How can a binder grip a largely helical surface where positive and negative charges sit side by side among exposed aromatic rings? That is the problem a nanobody faces at this site on a DUF6584 family protein from Chryseobacterium.

Target: MGTIFYRIEKDLKAGRKKKACDRLRNLINEFPDDLSLRDKLAQIYYDSGFKDEAGKFWILSEPQNFEMKEAIEMYRNSLSYSGNAILKDIVFRGDKTQLSEYAKNILKQLETDSFKKTKHIPDFKRKQREKGN

Starting nanobody: QVQLVESGGGLVQVGGSLRLSCVVSGSIFSESEVGWYRQAPGKRREMVADIQPGGKEFYAGSVKGRFTISRDNAKKTSYLQMNNVKPEDTGVYYCRLANVDEYWGQGTQVTVSS

Predicted complex (target, then binder):
């Protein structure tokens, strides 16, 4: 983890934003429960002017500043506050039991809304096993 | 079933103060975030301040240090205290309640005169 974050920071300093994003996407696929990876990717999108995409990757994170709050709200609004649409777009594949209480509550709110409005809760396949666990 | 009623708008002199109120009818207030937004003529509606169910506050840079958002769960009311107002603060101020759904008030006009 520490070494890969150093590489990401090096890529960002060198102006290689696409490469830094690709590294973060690969890490998110490998460690879907580590929301700090999503937070880093969201920050890159935000700094690049893509506030809706930043909001997508920050949606499970408790807002720490106005920028995060604004981006998350723009994202939710872009999908009409539809729990079903948001769940289908973020496609969370991780183990919900590994998430913070805040993130668990956000997912529960989205699932509750999805069921209320569509009678369905999107279900995505989980990883069969984790490396080294 | 959920209704939001803003009040407290009006004419205020530059450097003055004004307090806006948003009273919510409905049981979901205490679990909802409350936002205050404003819209000046010819501009998009913008978020000014937000307060979470747990009380954490967020402010746009343009109002930070001058405006204070608060909530009283027992009264189902949010307040926006506007201090040291500037001409740029002129506009219609809207209260927004959000949880799984969003609700908006009708808006209250604030006019800052020199």
């Amino acid at each position: 983890m520490g070494t890969i974050f150093y590489r990401i920071e090096k890529d960002l300093k060198a102006g290689r934003k696409k490469k830094a994003c690709d590294r973060l996407r690969n890490l998110i696929n490998e460690f879907p429960d580590d929301l700090s990876l999503r937070d880093k990717l969201a920050q890159i999108y935000y700094d690049s002017g893509f506030k809706d995409e930043a909001g997508k990757f920050w949606i499970l994170s408790e807002p720490q500043n106005f920028e995060m709050k604004e981006a998350i709200e723009m994202y939710r609004n872009s999908l009409s506050y539809s729990g079903n649409a948001i769940l289908k777009d973020i496609v969370f594949r991780g183990d919900k039991t590994q998430l913070s209480e805040y993130a668990k509550n956000i997912l529960k709110q989205l699932e509750t809304d999805s069921f209320k409005k569509t009678k369905h809760i999107p279900d995505f396949k989980r990883k069969q096993r984790e490396k080294g666990n | 079933q959920v209704q939001l009623v803003e009040s407290g708008g009006g004419l205020v002199q530059v450097g003055g103060s004004l307090r806006l109120s948003c009273v919510v009818s409905g049981s979901i207030f205490s679990e909802s975030e409350v936002g205050w937004y404003r819209q000046a003529p010819g501009k998009r509606r913008e978020m000014v301040a937000d307060i979470q169910p747990g009380g954490k506050e967020f402010y746009a840079g343009s109002v930070k240090g001058r405006f204070t958002i608060s909530r009283d769960n027992a009264k189902k009311t949010s307040y926006l205290q506007m201090n040291n107002v500037k001409p740029e603060d002129t506009g219609v101020y809207y209260c927004r309640l959000a949880n799984v759904d969003e609700y908006w008030g009708q808006g209250t006009q604030v006019t800052v005169s020199s």

All structures here are models, and every effect on binding comes from a computed score rather than a measurement. Numbering is sequential along each chain, not by an antibody scheme. Each design mutates the parent sequence, the best nanobody so far, and is compared with it.

Q: What does Q52E+V100T do? Q52 in CDR2 grazes target K69, and V100 in CDR3 rests against target D113.

A: It is predicted to boost binding and becomes the parent sequence. E52 forms a salt bridge with K69, T100 stays against D113, and binder M47 and A98 gain contacts with target E70 and Y81, respectively. Neither mutation can be credited alone.

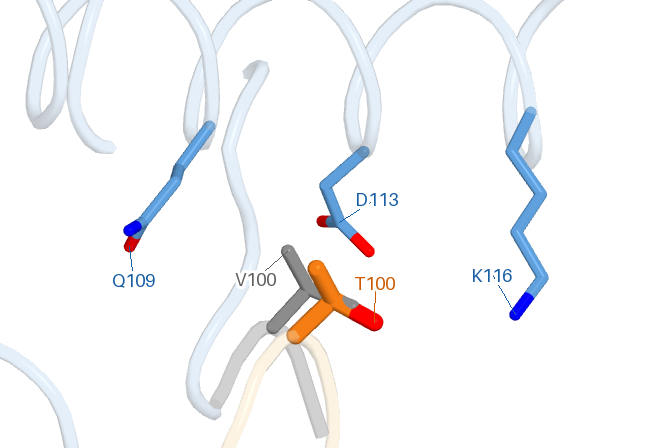
V100T beside target Q109, D113 and K116, with the old side chain gray, the new one orange and target residues blue. Each close-up shows one of several predicted models, with close polar atoms joined by dashes; only those that persist from model to model count as bonds in the text.

Q: What about E52D+F58R? E52 pairs with target K69, while F58 in CDR2 lies across target P63, N65, F66 and K69.

A: This design is far inferior by the score. No reliable pose emerges, so contacts cannot explain it, though arginine may suit the ring's place beside a lysine poorly.

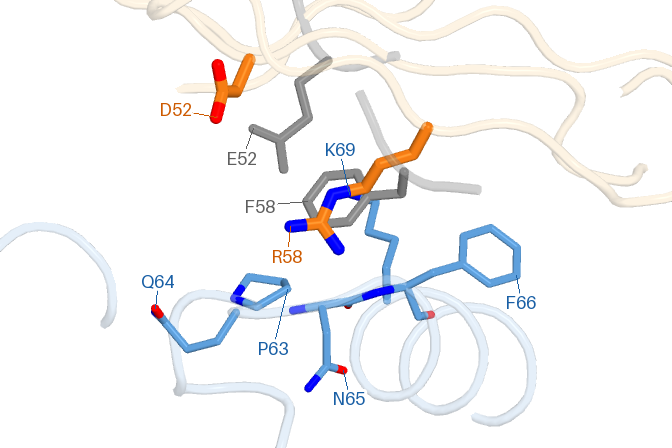
E52D+F58R with target P63, N65, F66 and K69.

Q: How does E33D fare? E33 in CDR1 bridges to target K69 but sits near the like charge of target E73.

A: The mutation is predicted to be advantageous and is kept. D33 has the same bridge and the same acidic neighbor, so the contacts leave the gain unexplained. A shorter side chain may simply fit better.

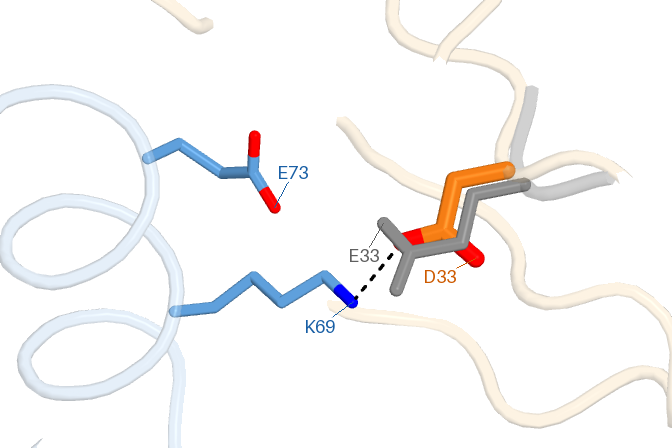
E33D with target K69 and E73.

Q: What follows from F58Y+T100P? F58 covers the patch around target F66, and T100 now only brushes target Y81, D113 and K117.

A: The pair is predicted to diminish binding sharply. Y58 keeps the ring's contacts and the P100 backbone hydrogen-bonds to target R76, but binder E52 loses its salt bridge. Proline may reshape the loop, or the added hydroxyl may be unwelcome.

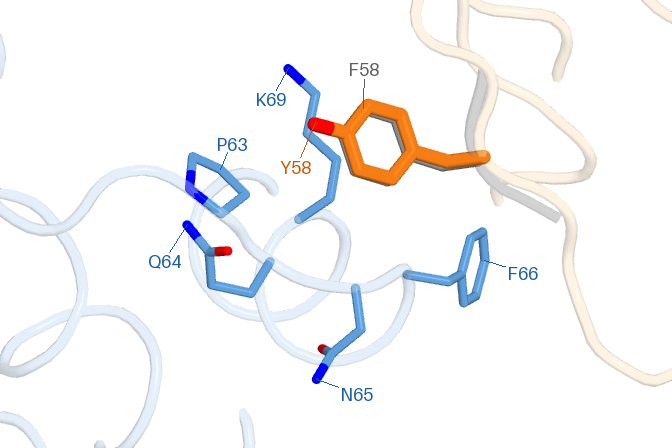
F58Y with target P63, N65, F66 and K69.

Q: And D33V+D101E? D33 pairs with target K69, while D101 in CDR3 pairs with target K117 near target D113.

A: The result is inferior by the score. V33 merely grazes K69, and E101 just reaches target K116. Losing the salt bridges is a plausible cause, and keeping the charge at 101 does not preserve its pairing here.

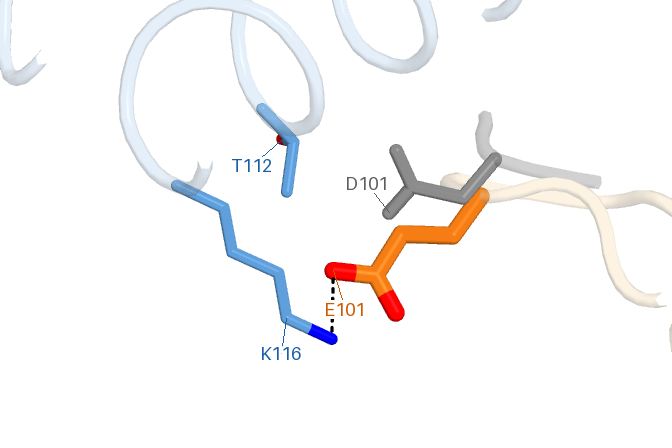
D101E with target T112 and K116, the old binder laid onto the new pose.

Q: What happens with R96Y? R96 in CDR3 forms a salt bridge with target E73, and both leans on and hydrogen-bonds to target Y81.

A: It is predicted to be severely damaging. The model finds no dependable pose, but tyrosine cannot supply the positive charge that probably helps hold CDR3 against E73.

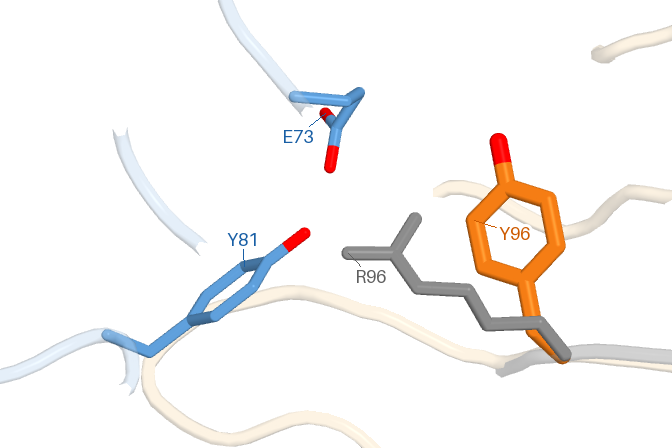
R96Y with target E73 and Y81.

Q: What does E102V do, where CDR3 residue E102 lies against target Y81?

A: It is superior by the score and joins the parent sequence. V102 keeps that contact, and binder R96 gains a hydrogen bond to target N77. A nonpolar side chain likely suits the aromatic ring better than an acid does.

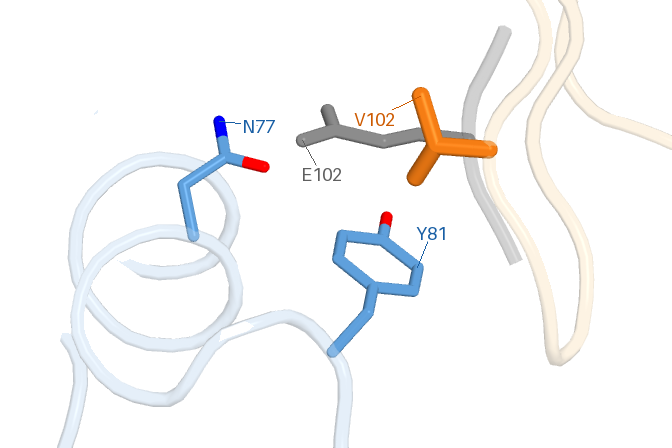
E102V with target N77 and Y81.

Q: How does F58L+A98Y compare? F58 touches target P63, N65, F66 and K69, and A98 in CDR3 touches target Y81.

A: It is predicted to diminish binding. L58 no longer reaches P63. Y98 adds contact with target R76, but binder R96 loses its bond to target N77. Either reduced coverage at 58 or crowding at 98 could be responsible.

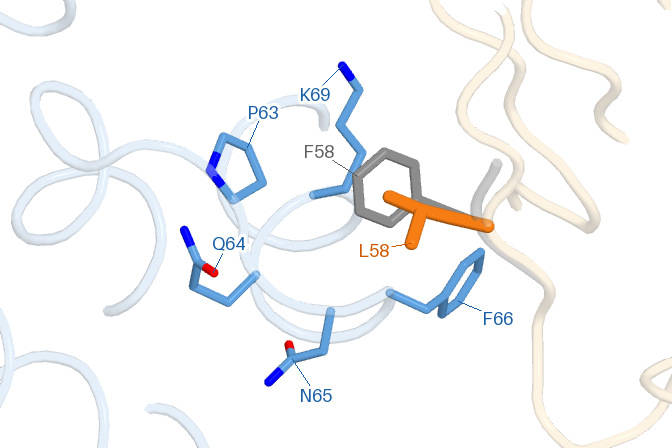
F58L with target P63, N65, F66 and K69.

Q: What about K56Q+R96S? K56 in CDR2 hydrogen-bonds to the backbone of target P63, and R96 engages target E73 and N77.

A: Together they are predicted to be damaging. Q56 only skims P63, and S96 has no lasting contact. Both replacements are shorter and neutral, so lost reach and charge probably contribute.

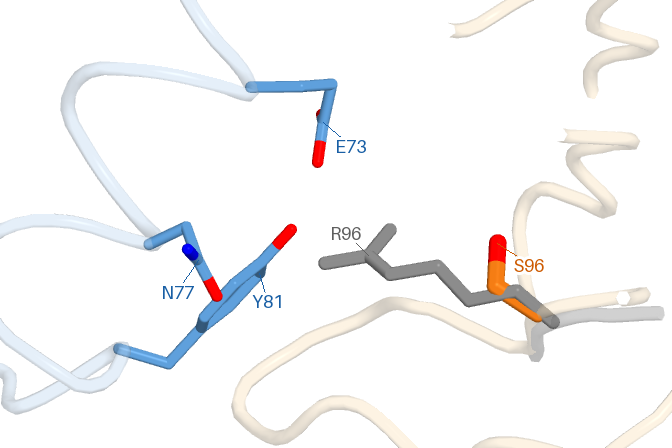
R96S with target E73, N77 and Y81.

Q: What comes of D33M+D101Y? D33 bridges to target K69, and D101 to target K116 and K117.

A: By the score, this design is far inferior. M33 settles against target E73 and Y101 against K117, while binder T100 leaves target D113. The new packing apparently cannot repay the lost charge pairs.

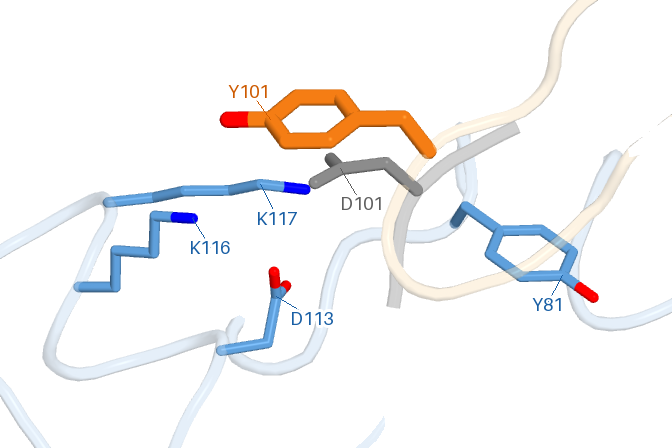
D101Y with target Y81, D113, K116 and K117.

Q: What does D101V do alone, replacing the partner of target K116 and K117?

A: It is predicted to diminish binding greatly. V101 finds no stable contact, and binder R96 loses its bond to target N77. This single mutation suggests that aspartate's pairing with the lysines outweighs any repulsion from target D113.

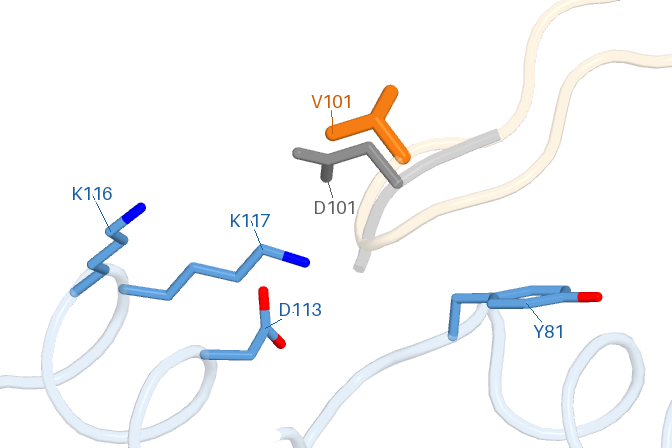
D101V with target Y81, D113, K116 and K117.

Q: And D33S alone, replacing a partner of target K69?

A: It is predicted to be tolerated, with essentially no change, and the parent sequence keeps D33. S33 hardly meets K69, while binder M47 gains contact with it. The bridge seems dispensable, perhaps because binder D50 and E52 lie nearby.

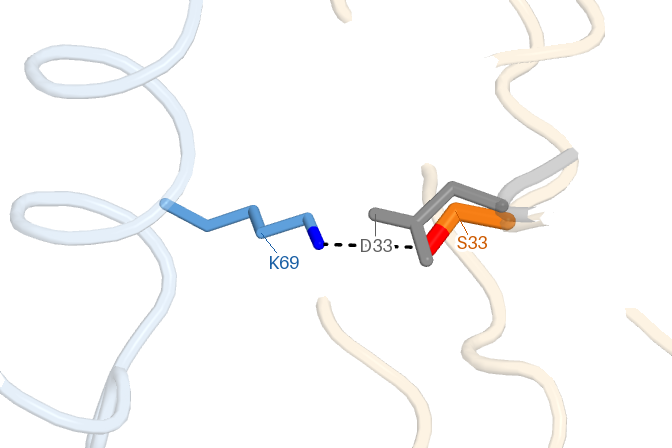
D33S with target K69.

Q: How does N99L+T100Y fare? N99 in CDR3 brushes target R76 and Y81, while T100 touches target D113 and makes a backbone hydrogen bond to target K117.

A: The pair is predicted to be advantageous and is carried forward. Y100 keeps the backbone bond and spreads over target Q109, T112 and D113, whereas L99 remains peripheral. Binder D101 also no longer sits close to D113. The ring's broad contact is the likeliest benefit, although the two mutations are not separated.

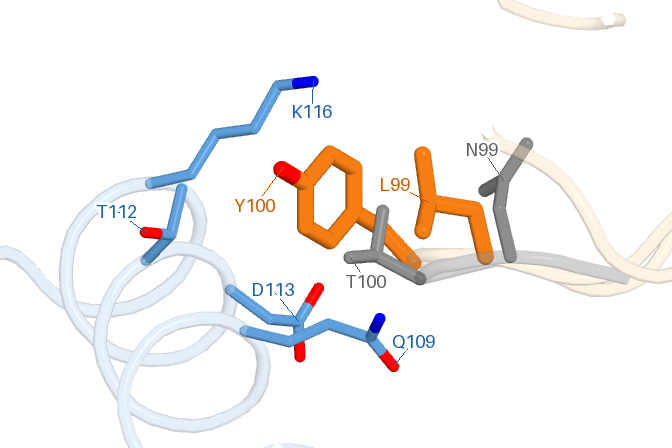
N99L+T100Y with target Q109, T112, D113 and K116.

Q: What does E52D do by itself, shortening an acid that bridges to target K69?

A: It is about level by the score, and E52 stays. D52 has no persistent contact, so this bridge also seems expendable. That points to F58R as the trouble in E52D+F58R, albeit in a different parent sequence.

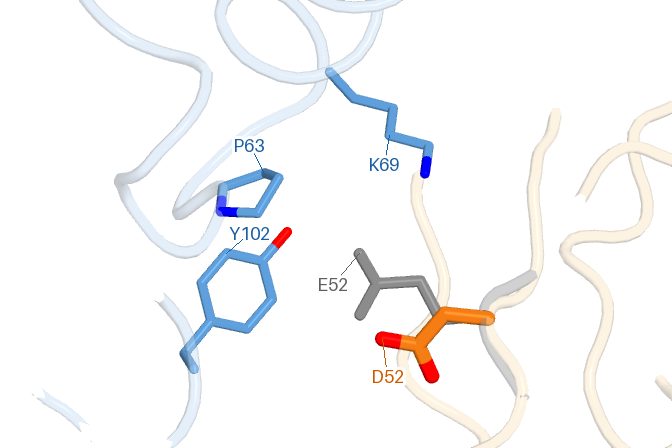
E52D with target P63, K69 and Y102.

Q: What about A98M+D101Y? A98 rests on target Y81, and D101 pairs with target K117.

A: The combination is predicted to be highly damaging. M98 shifts to target R76, and Y101 lies against target D113 and K116. Binder Y37 gains a hydrogen bond to target E73, but binder K56 and R96 lose their links to target E62 and N77, respectively. Given D101V, removing the aspartate could be explanation enough.

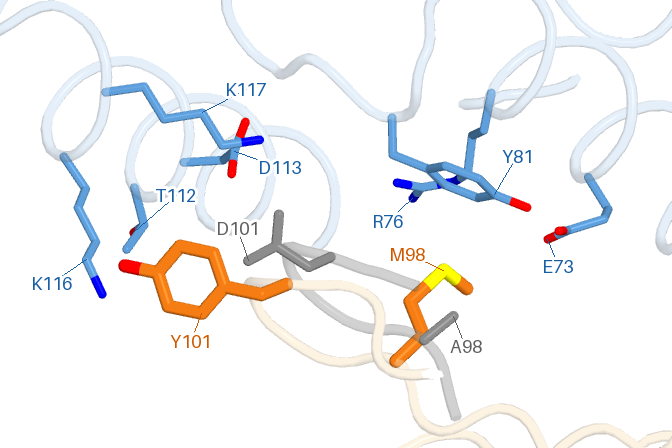
A98M+D101Y with target R76, Y81, D113, K116 and K117.

Q: What follows from Y100K? Y100 covers target Q109, T112 and D113, with a backbone bond to target K117.

A: It is predicted to diminish binding. K100 forms no bridge with D113 and only brushes target R76 and Y81, while binder A98 loses contact with Y81. This supports the inference that the tyrosine ring contributes.

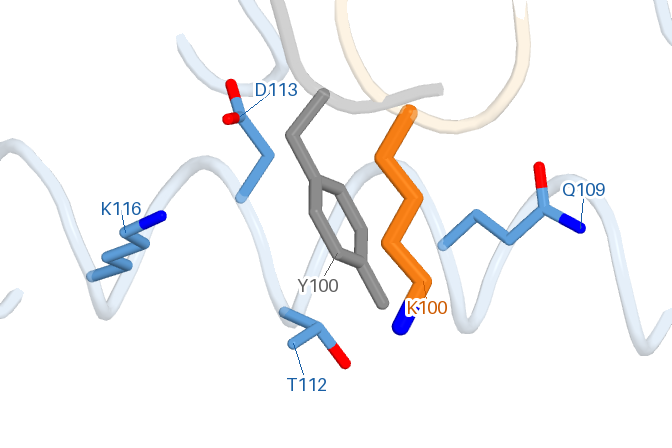
Y100K with target Q109, T112, D113 and K116.

Q: Which design is best overall?

A: The nanobody carrying E33D+Q52E+N99L+V100Y+E102V is far superior to the start by the score, and its interface is modelled with confidence.

Final nanobody: QVQLVESGGGLVQVGGSLRLSCVVSGSIFSESDVGWYRQAPGKRREMVADIEPGGKEFYAGSVKGRFTISRDNAKKTSYLQMNNVKPEDTGVYYCRLALYDVYWGQGTQVTVSS

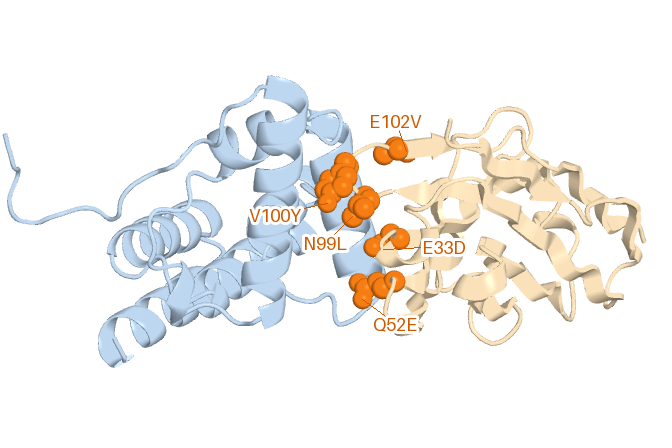
The final complex, with the target pale blue, the binder pale orange and side chains that differ from the start as orange spheres.

Q: What does this target want from a binder?

A: The predictions favor two opposite charges in CDR3: R96 for target E73 and N77, and D101 for target K117. Around them they favor packing, with Y100 along the target helix from Q109 to D113, and the small nonpolar A98 and V102 against target Y81. In CDR2 they favor F58 over the patch around target F66, which framework M47 and A60 also touch, although positions 58 and 98 change only alongside other mutations.

Binder D33, D50 and E52 surround target K69, where the bridge from either 33 or 52 can go at little predicted cost. Position 33 appears to prefer a short polar side chain. The predictions argue against replacing R96 or D101 and against lysine at 100, and, less certainly, against replacing F58, bulk at 98 or proline at 100.